A binder to this site on the FeoC-like transcriptional regulator from Kushneria had to cover a largely helical surface on which nonpolar side chains lay among polar and charged ones. Burying such a surface releases water from the nonpolar groups, but also deprives the polar groups of partners, which the binder must replace.

Target sequence: MQSLDSLELAILTRLLNTGRHQRVYVKAIEFGVPDVEFTRAIRYLYKRGLIDAIWQEKATCRPLCRLFRRPCFDCCCGRITEHGLNVVMAG

Starting antibody Fv: VH: QVQLVQSGAEVKKPGSSVKVSCKASGYTFTSYSISWVRQAPGQGLEYLGYIIPGLGDTNYNDKFKGRVTITADKSTSTAYMELSSLRSEDTAVYYCARWNPYILGPNNDVWGQGTMVTVSS VL: DVVMTQSPLSLPVTLGQPASISCRSSQSEDAEYLSLFLYWFQQRPGQSPRRLIYKASKRDSGVPDRFSGSGSGTDFTLKISRVEAEDVGVYYCMQFLIGRATFGQGTKLEIK

Structure prediction before any mutation:
Amino acid sequence: MQSLDSLELAILTRLLNTGRHQRVYVKAIEFGVPDVEFTRAIRYLYKRGLIDAIWQEKATCRPLCRLFRRPCFDCCCGRITEHGLNVVMAG
Amino acid sequence: QVQLVQSGAEVKKPGSSVKVSCKASGYTFTSYSISWVRQAPGQGLEYLGYIIPGLGDTNYNDKFKGRVTITADKSTSTAYMELSSLRSEDTAVYYCARWNPYILGPNNDVWGQGTMVTVSS
Amino acid sequence: DVVMTQSPLSLPVTLGQPASISCRSSQSEDAEYLSLFLYWFQQRPGQSPRRLIYKASKRDSGVPDRFSGSGSGTDFTLKISRVEAEDVGVYYCMQFLIGRATFGQGTKLEIK
Repeated sequence: MQSLDSLELAILTRLLNTGRHQRVYVKAIEFGVPDVEFTRAIRYLYKRGLIDAIWQEKATCRPLCRLFRRPCFDCCCGRITEHGLNVVMAG
Repeated sequence: QVQLVQSGAEVKKPGSSVKVSCKASGYTFTSYSISWVRQAPGQGLEYLGYIIPGLGDTNYNDKFKGRVTITADKSTSTAYMELSSLRSEDTAVYYCARWNPYILGPNNDVWGQGTMVTVSS
Repeated sequence: DVVMTQSPLSLPVTLGQPASISCRSSQSEDAEYLSLFLYWFQQRPGQSPRRLIYKASKRDSGVPDRFSGSGSGTDFTLKISRVEAEDVGVYYCMQFLIGRATFGQGTKLEIK
């Protein structure tokens, strides 16, 4: 299992602290990160099945380079999955 | 360098209110919770609640039943704790503290110096 | 309401000897991961508290290795392998779960 970075772990821990049974609202600003970083981390955790989350995509994030645009968001409603719990506890 | 500097000691009469300030510096104010903890003379630590300044979200210890109000002013990087309907049992040192309990690594807490609030008739 | 119970409440110790402080949470649900949110604090006389241990067993920066934490479920222990004079103070366990911090009563460590 690939190790998680500090933001990914903080998000999982934040979601676990509210319990496992309901999605909760979280924002990028809670973690002190730009929307691009939050979006990356949430999508990664979701793709790996570590969280169950929904979000509303906003205007595209504007990276330093304008060669691409990606939808981004500054918040989501999410919860940790059983897989996510197992990863946090195994660490 | 991360610092929390609190307002000075106060003497209050029963039934009045007190508002303690906690000015933060040396970090991004909106990125960490500010918690409030008190300690009566010779007693243990008691949690009052917290605010997430970036969200404005608060959470309060039910024991205080709406007597406590925690706010933040992002423009001055200052959190406030107001306790109303003061009683002699509210005599305590009030601390603010910054921490992020969701970071599972070394995340040194930072505490204010404490504010003595004395409630006497 | 969750209660954190510490034992003993008063702990006189001879310099150089070990000390052990226990902490039990009344939380029964979700206890399997309570250790992730279990902390120990030290308060020296006349000072603000400071965190010693996070995640039940991990030392914060600058905490001497004579301090160790252990435990799982609802039962946790702080140990000091060799008590030094600067260890005098009050020690609190604390649970931070569902957005709420709950402190134990505190254990006053004294040199006898």

Residues were numbered sequentially along each chain, not by an antibody convention. Every structure, and every gain, loss or lack of effect described here, was estimated by computation rather than measured. Each variant was compared with the template, the best design up to that point.

Trial 1 combined heavy-chain S33Y + light-chain I98K. The serine, in CDR-H1, had no steady target contact, while the isoleucine, in CDR-L3, hydrogen-bonded through its backbone to target N17. By the model, the variant was more likely to bind, and it became the template. The new tyrosine grazed target R14 and E30, and the lysine kept the backbone bonds. The longer reach of tyrosine may have helped, but neither substitution was tested alone.

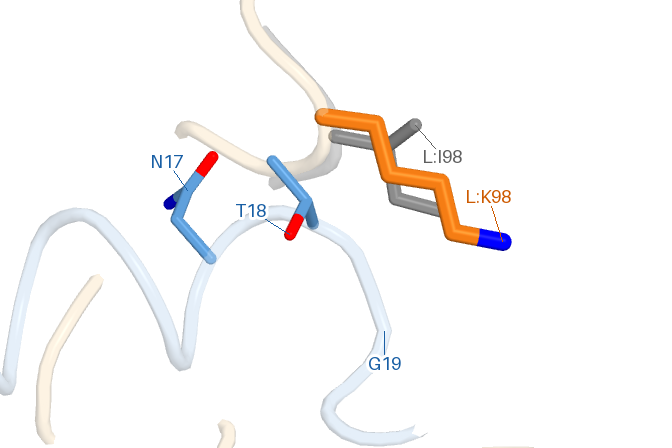
Light-chain I98K near target N17, T18 and G19, with the old side chain in gray, the new one in orange and target residues in blue. Throughout, dashed lines are the polar contacts of just the one model drawn; some don't hold up in repeat predictions, and the text doesn't count them.

Trial 2 made light-chain L97N in CDR-L3, where the leucine had rested against target N17. Binding was predicted to be less likely, and the leucine was kept. The asparagine hardly reached N17. Elsewhere, light-chain E32 lost its salt bridge to target R20 and heavy-chain L55 lost contact with target E30, although light-chain Y33 gained a hydrogen bond to R20. The leucine probably helped to seat the wider interface in a way that a polar amide could not.

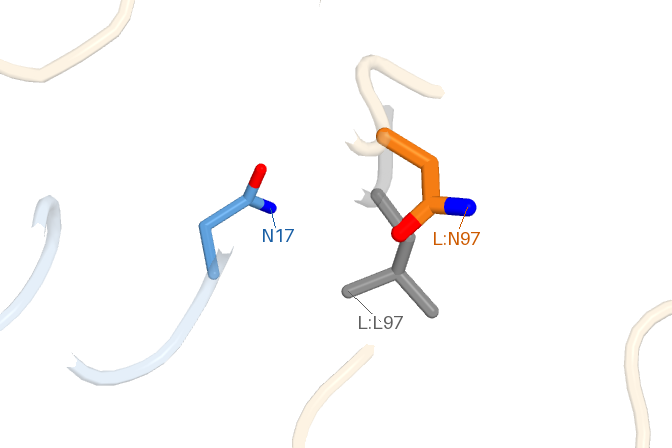
Light-chain L97N beside target N17.

Trial 3 introduced heavy-chain L55D in CDR-H2, replacing a leucine that lay against target K27, I29 and E30. The model judged this variant more likely to bind, and it was carried forward. The aspartate still touched I29 and formed a salt bridge with K27, which also gained one from heavy-chain D57. Pairing the lysine's positive charge with carboxylates apparently suited this patch better than covering it with hydrocarbon.

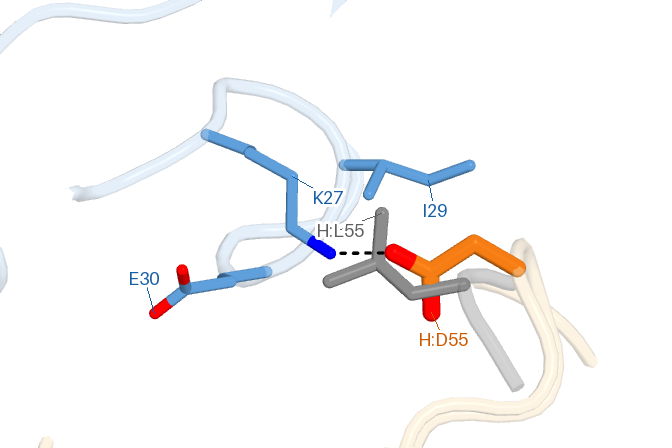
Heavy-chain L55D with target K27, I29 and E30.

Trial 4 tested light-chain F37I in CDR-L1, where the phenyl ring had covered target T13, L16 and N17. The variant was far less likely to bind, by the model, and was set aside. It could not be placed on the target with confidence, so its contacts were unknown. A shorter, branched side chain may have been unable to replace the broad face that the ring presented to the helix.

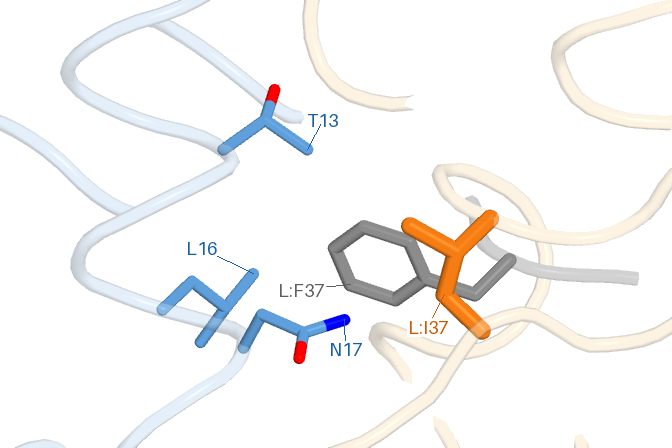
Light-chain F37I with target T13, L16 and N17.

In trial 5, light-chain F96S altered a CDR-L3 residue whose backbone hydrogen-bonded to target N17. The modelled likelihood of binding fell, and the template was unchanged. Serine made the same bond, so the contacts did not explain the loss. The ring, which had also touched N17 in the starting complex, may have supported the shape of the loop.

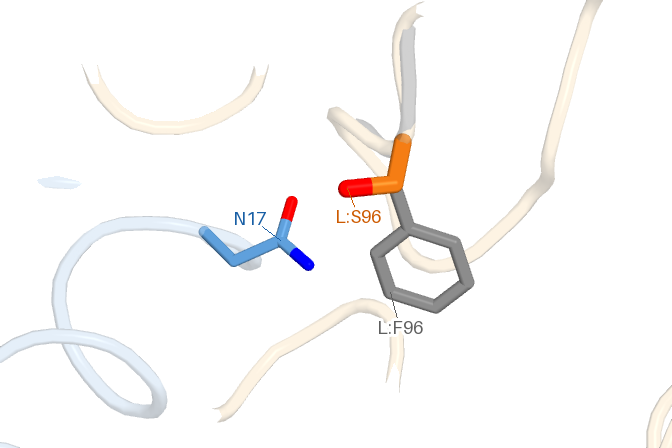
Light-chain F96S next to target N17.

Trial 6 made heavy-chain D109F at a CDR-H3 position with no persistent target contact. The model found binding more likely, and the substitution entered the template. The phenylalanine made no steady contact either. An indirect effect on loop conformation or on the pairing of the two chains was possible, but the contacts offered no explanation.

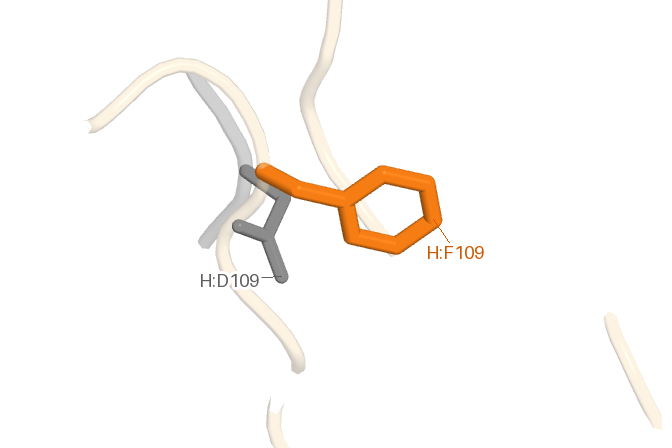
Heavy-chain D109F, with no target residue close enough to be drawn.

Trial 7 combined heavy-chain N100H + heavy-chain I103Y + light-chain F96Y. In CDR-H3, N100 had hydrogen-bonded to the backbone of target E30, and I103 had only brushed target A10. Light-chain F96 had both touched target N17 and bonded to it through its backbone. The combination was more likely to bind, by the model, and all three substitutions were retained.

The histidine kept the bond to E30 and added contact with target F31. Heavy-chain Y103 lay across target S6, L7, A10 and F31 and hydrogen-bonded to the F31 backbone, while neighbouring Y102 gained contact with A10. Light-chain Y96 kept only its backbone bond. Heavy-chain Y33 lost packing and a hydrogen bond at target E30, and light-chain K98 lost its bond to the N17 backbone. Filling a mostly nonpolar patch with a ring that could also hydrogen-bond plausibly outweighed these losses, although the trial did not separate the three contributions.

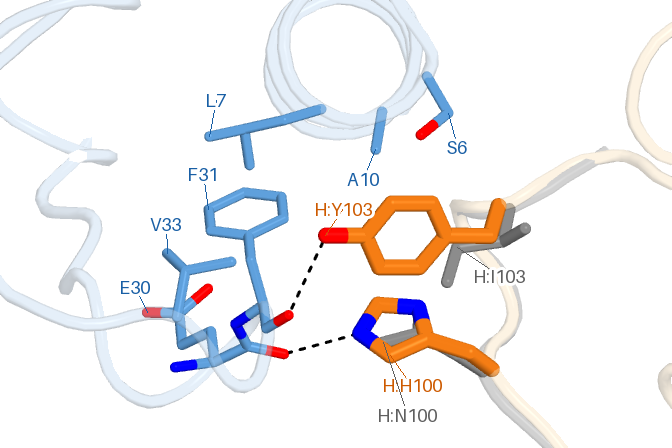
Heavy-chain N100H + I103Y with target S6, L7, A10, E30, F31 and V33.

Trial 8 introduced light-chain E29Q in CDR-L1, where the glutamate had no regular partner on the target. The variant was about as likely to bind as the template, by the model, and was not adopted. Glutamine also found no partner, suggesting that the charge here mattered little.

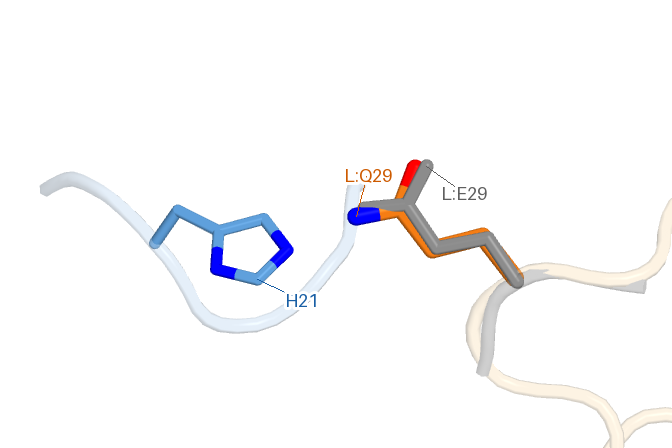
Light-chain E29Q near target H21.

Trial 9 tested light-chain K98V, replacing a lysine whose backbone bonded to target N17. The predicted likelihood of binding was essentially unchanged, and the lysine stayed. Valine preserved the bond. Because isoleucine, lysine and valine all supported it, this position appeared to act mainly through its main chain.

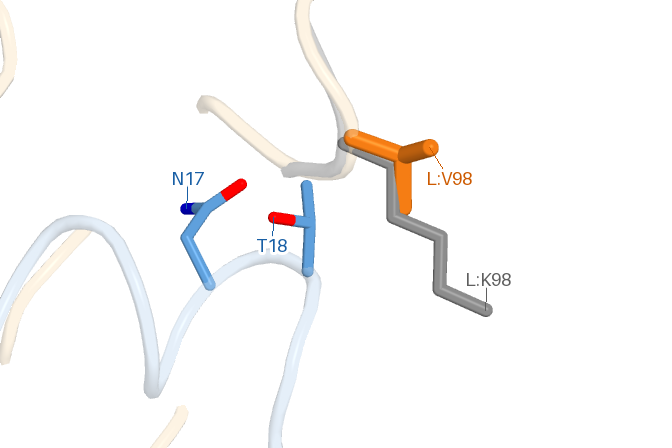
Light-chain K98V with target N17 and T18.

In trial 10, light-chain Y33V replaced a CDR-L1 ring that had spanned target L16, R20, L85 and M89. The model rated binding about equally likely, and the template stood. Valine reached only L16 and M89, while light-chain D30 gained a salt bridge to target R20. The remaining nonpolar contact and the new charge pair may together have offset the missing ring.

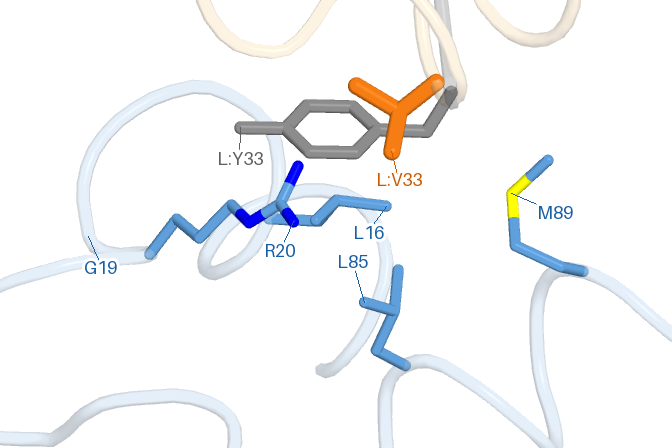
Light-chain Y33V among target L16, G19, R20, L85 and M89.

Trial 11 made light-chain L36T in the same loop, where the leucine had lain against target V88 and M89. Binding was neither more nor less likely, by the model, so the leucine remained. Threonine touched target L16 instead, light-chain F37 also gained contact with L16, and light-chain D30 paired with target R20. The loop seemed able to trade one set of contacts for another.

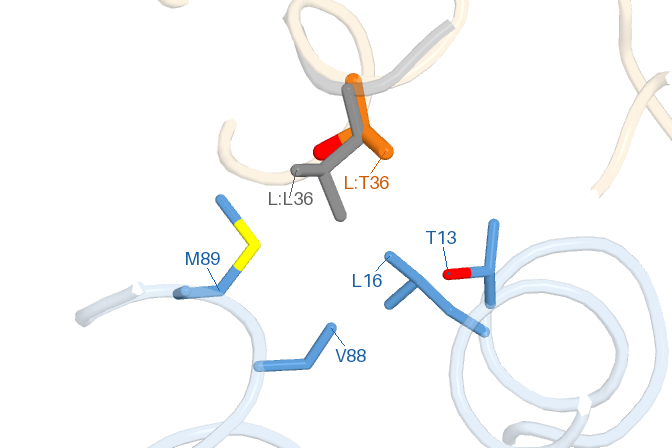
Light-chain L36T with target T13, L16, V88 and M89.

Trial 12 introduced light-chain E29N, again replacing the glutamate that lacked a steady target contact. The model showed no appreciable change in the likelihood of binding, and the template was kept. Asparagine likewise stayed unengaged. Together with the glutamine variant, this suggested that neither the charge nor a small difference in length was important here.

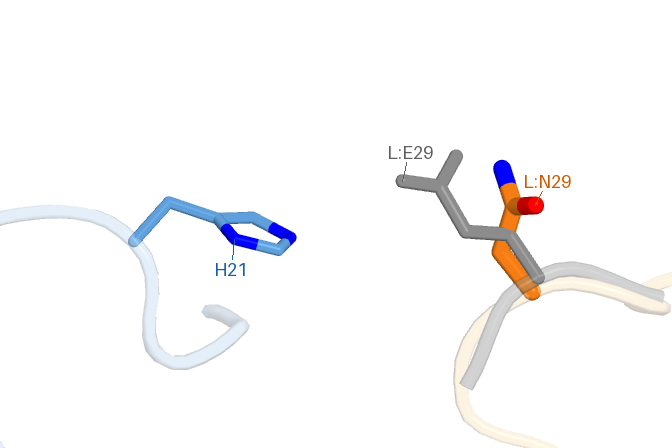
Light-chain E29N near target H21.

Trial 13 paired heavy-chain S31G + light-chain E32S. The CDR-H1 serine had just reached target G32, and the CDR-L1 glutamate had sat near the like charge of target E82. The pair was predicted to be about as likely to bind as the template and was not carried forward. The glycine still skimmed target G32, and the new serine lightly touched target M89. Any repulsion from E82 may have been weak, or its relief may have been cancelled by other effects of the two substitutions.

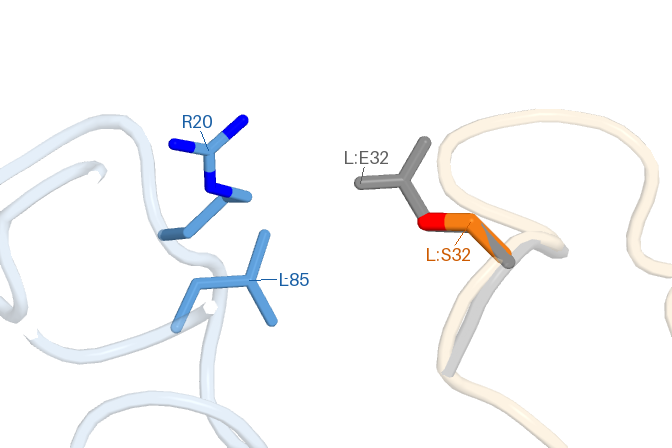
Light-chain E32S with target R20 and L85.

Trial 14 combined heavy-chain Y102S + light-chain Y33F. The heavy-chain tyrosine had run along target A10, T13, R14 and N17, with its backbone bonded to T13, and the light-chain tyrosine had covered target L16, R20, L85 and M89. By the model, the variant was less likely to bind, and it was dropped. The phenylalanine retained all its predecessor's contacts, whereas the serine touched only A10. Heavy-chain Y103 also lost target S6, L7 and its bond to F31, although light-chain Y96 gained contact with N17. Y102S was thus the more probable cause, perhaps because the ring both covered the helix and positioned its neighbour, but it was not tested alone.

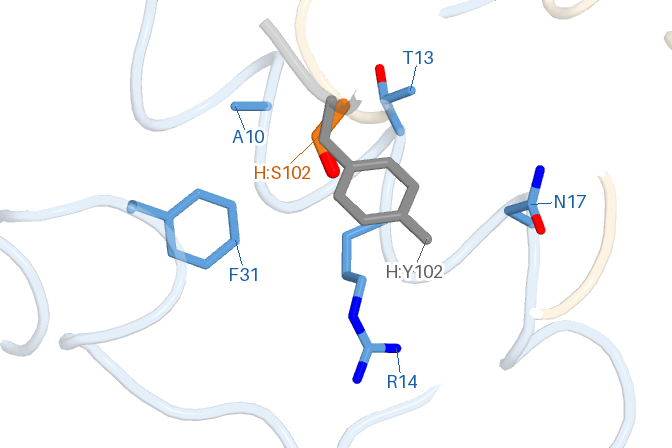
Heavy-chain Y102S with target A10, T13, R14, N17 and F31.

Trial 15 made heavy-chain Y103D, replacing the tyrosine that covered target S6, L7, A10 and F31 and bonded to the F31 backbone. The model found binding less likely, and the tyrosine was kept. Aspartate made no steady contact, and renewed packing of heavy-chain Y33 against target E30 did not compensate. A short carboxylate is costly to bury on a nonpolar surface. Since isoleucine had also scarcely engaged this patch, it probably called for the reach of a large ring as well as nonpolar character.

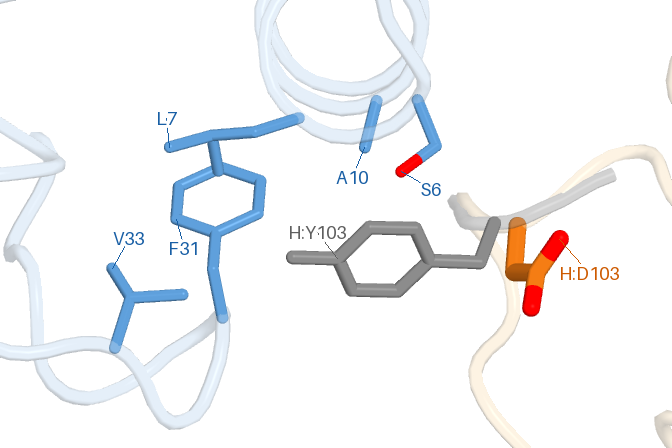
Heavy-chain Y103D with target S6, L7, A10, F31 and V33.

Trial 16 tested heavy-chain Y33K + Y102Q. Y33 had only grazed target E30, while Y102 had contacted target A10, T13, R14 and N17 and bonded to T13. The variant was far less likely to bind, by the model, and the template remained. Neither new residue held a steady contact, and heavy-chain I52 lost target E30. Light-chain F37 gained contact with target L16, and light-chain K98 and G99 gained backbone bonds to N17, evidently without making up the deficit. The result was consistent with a need for the ring at heavy-chain position 102, although the lysine may have shared in the loss.

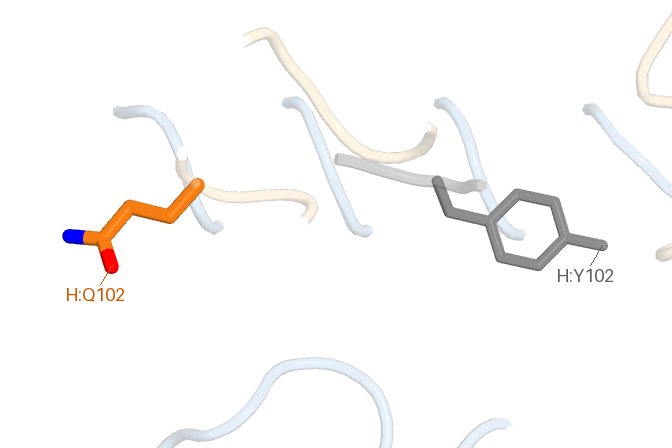
Heavy-chain Y102Q, with the old binder laid onto the new pose and no target residue close enough to be drawn.

The best design overall was the template established in trial 7. It carried heavy-chain S33Y + L55D + N100H + I103Y + D109F and light-chain F96Y + I98K. By the model, it was far more likely to bind than the starting design, and its interface was predicted with confidence.

Final design: VH: QVQLVQSGAEVKKPGSSVKVSCKASGYTFTSYYISWVRQAPGQGLEYLGYIIPGDGDTNYNDKFKGRVTITADKSTSTAYMELSSLRSEDTAVYYCARWHPYYLGPNNFVWGQGTMVTVSS VL: DVVMTQSPLSLPVTLGQPASISCRSSQSEDAEYLSLFLYWFQQRPGQSPRRLIYKASKRDSGVPDRFSGSGSGTDFTLKISRVEAEDVGVYYCMQYLKGRATFGQGTKLEIK

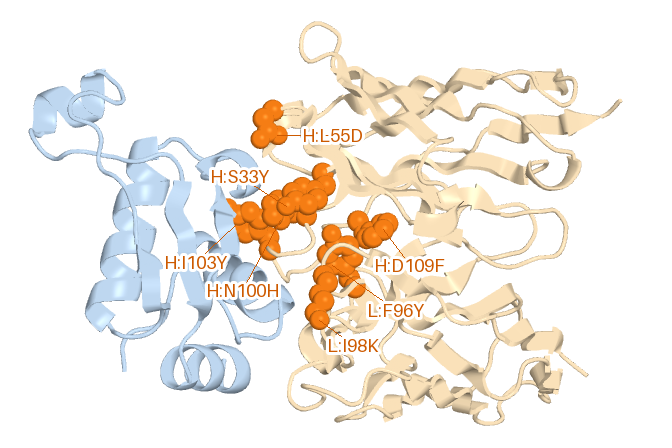
The final complex, with the target in pale blue, the binder in pale orange and the side chains that differ from the start as orange spheres.

Taken together, the predictions favored aromatic rings along the target helix from S6 to N17: tyrosines at heavy-chain positions 102 and 103 and phenylalanine at light-chain position 37. They also favored aspartate at heavy-chain position 55, joining D57 opposite target K27. Around target N17, they favored backbone hydrogen bonds from CDR-L3, with an aromatic residue at light-chain position 96 and leucine at 97. Phenylalanine was preferred to aspartate at heavy-chain position 109 for reasons the contacts did not reveal, while heavy-chain Y33 and H100 were supported only in combinations.

Light-chain positions 29, 32, 33, 36 and 98 each tolerated at least one replacement, even where the original residue touched the target. The changes to avoid, by the model, were exchanging the rings along the helix or at light-chain position 96 for smaller or polar nonaromatic side chains, replacing light-chain L97 with an amide, and leaving target K27 without an acidic partner.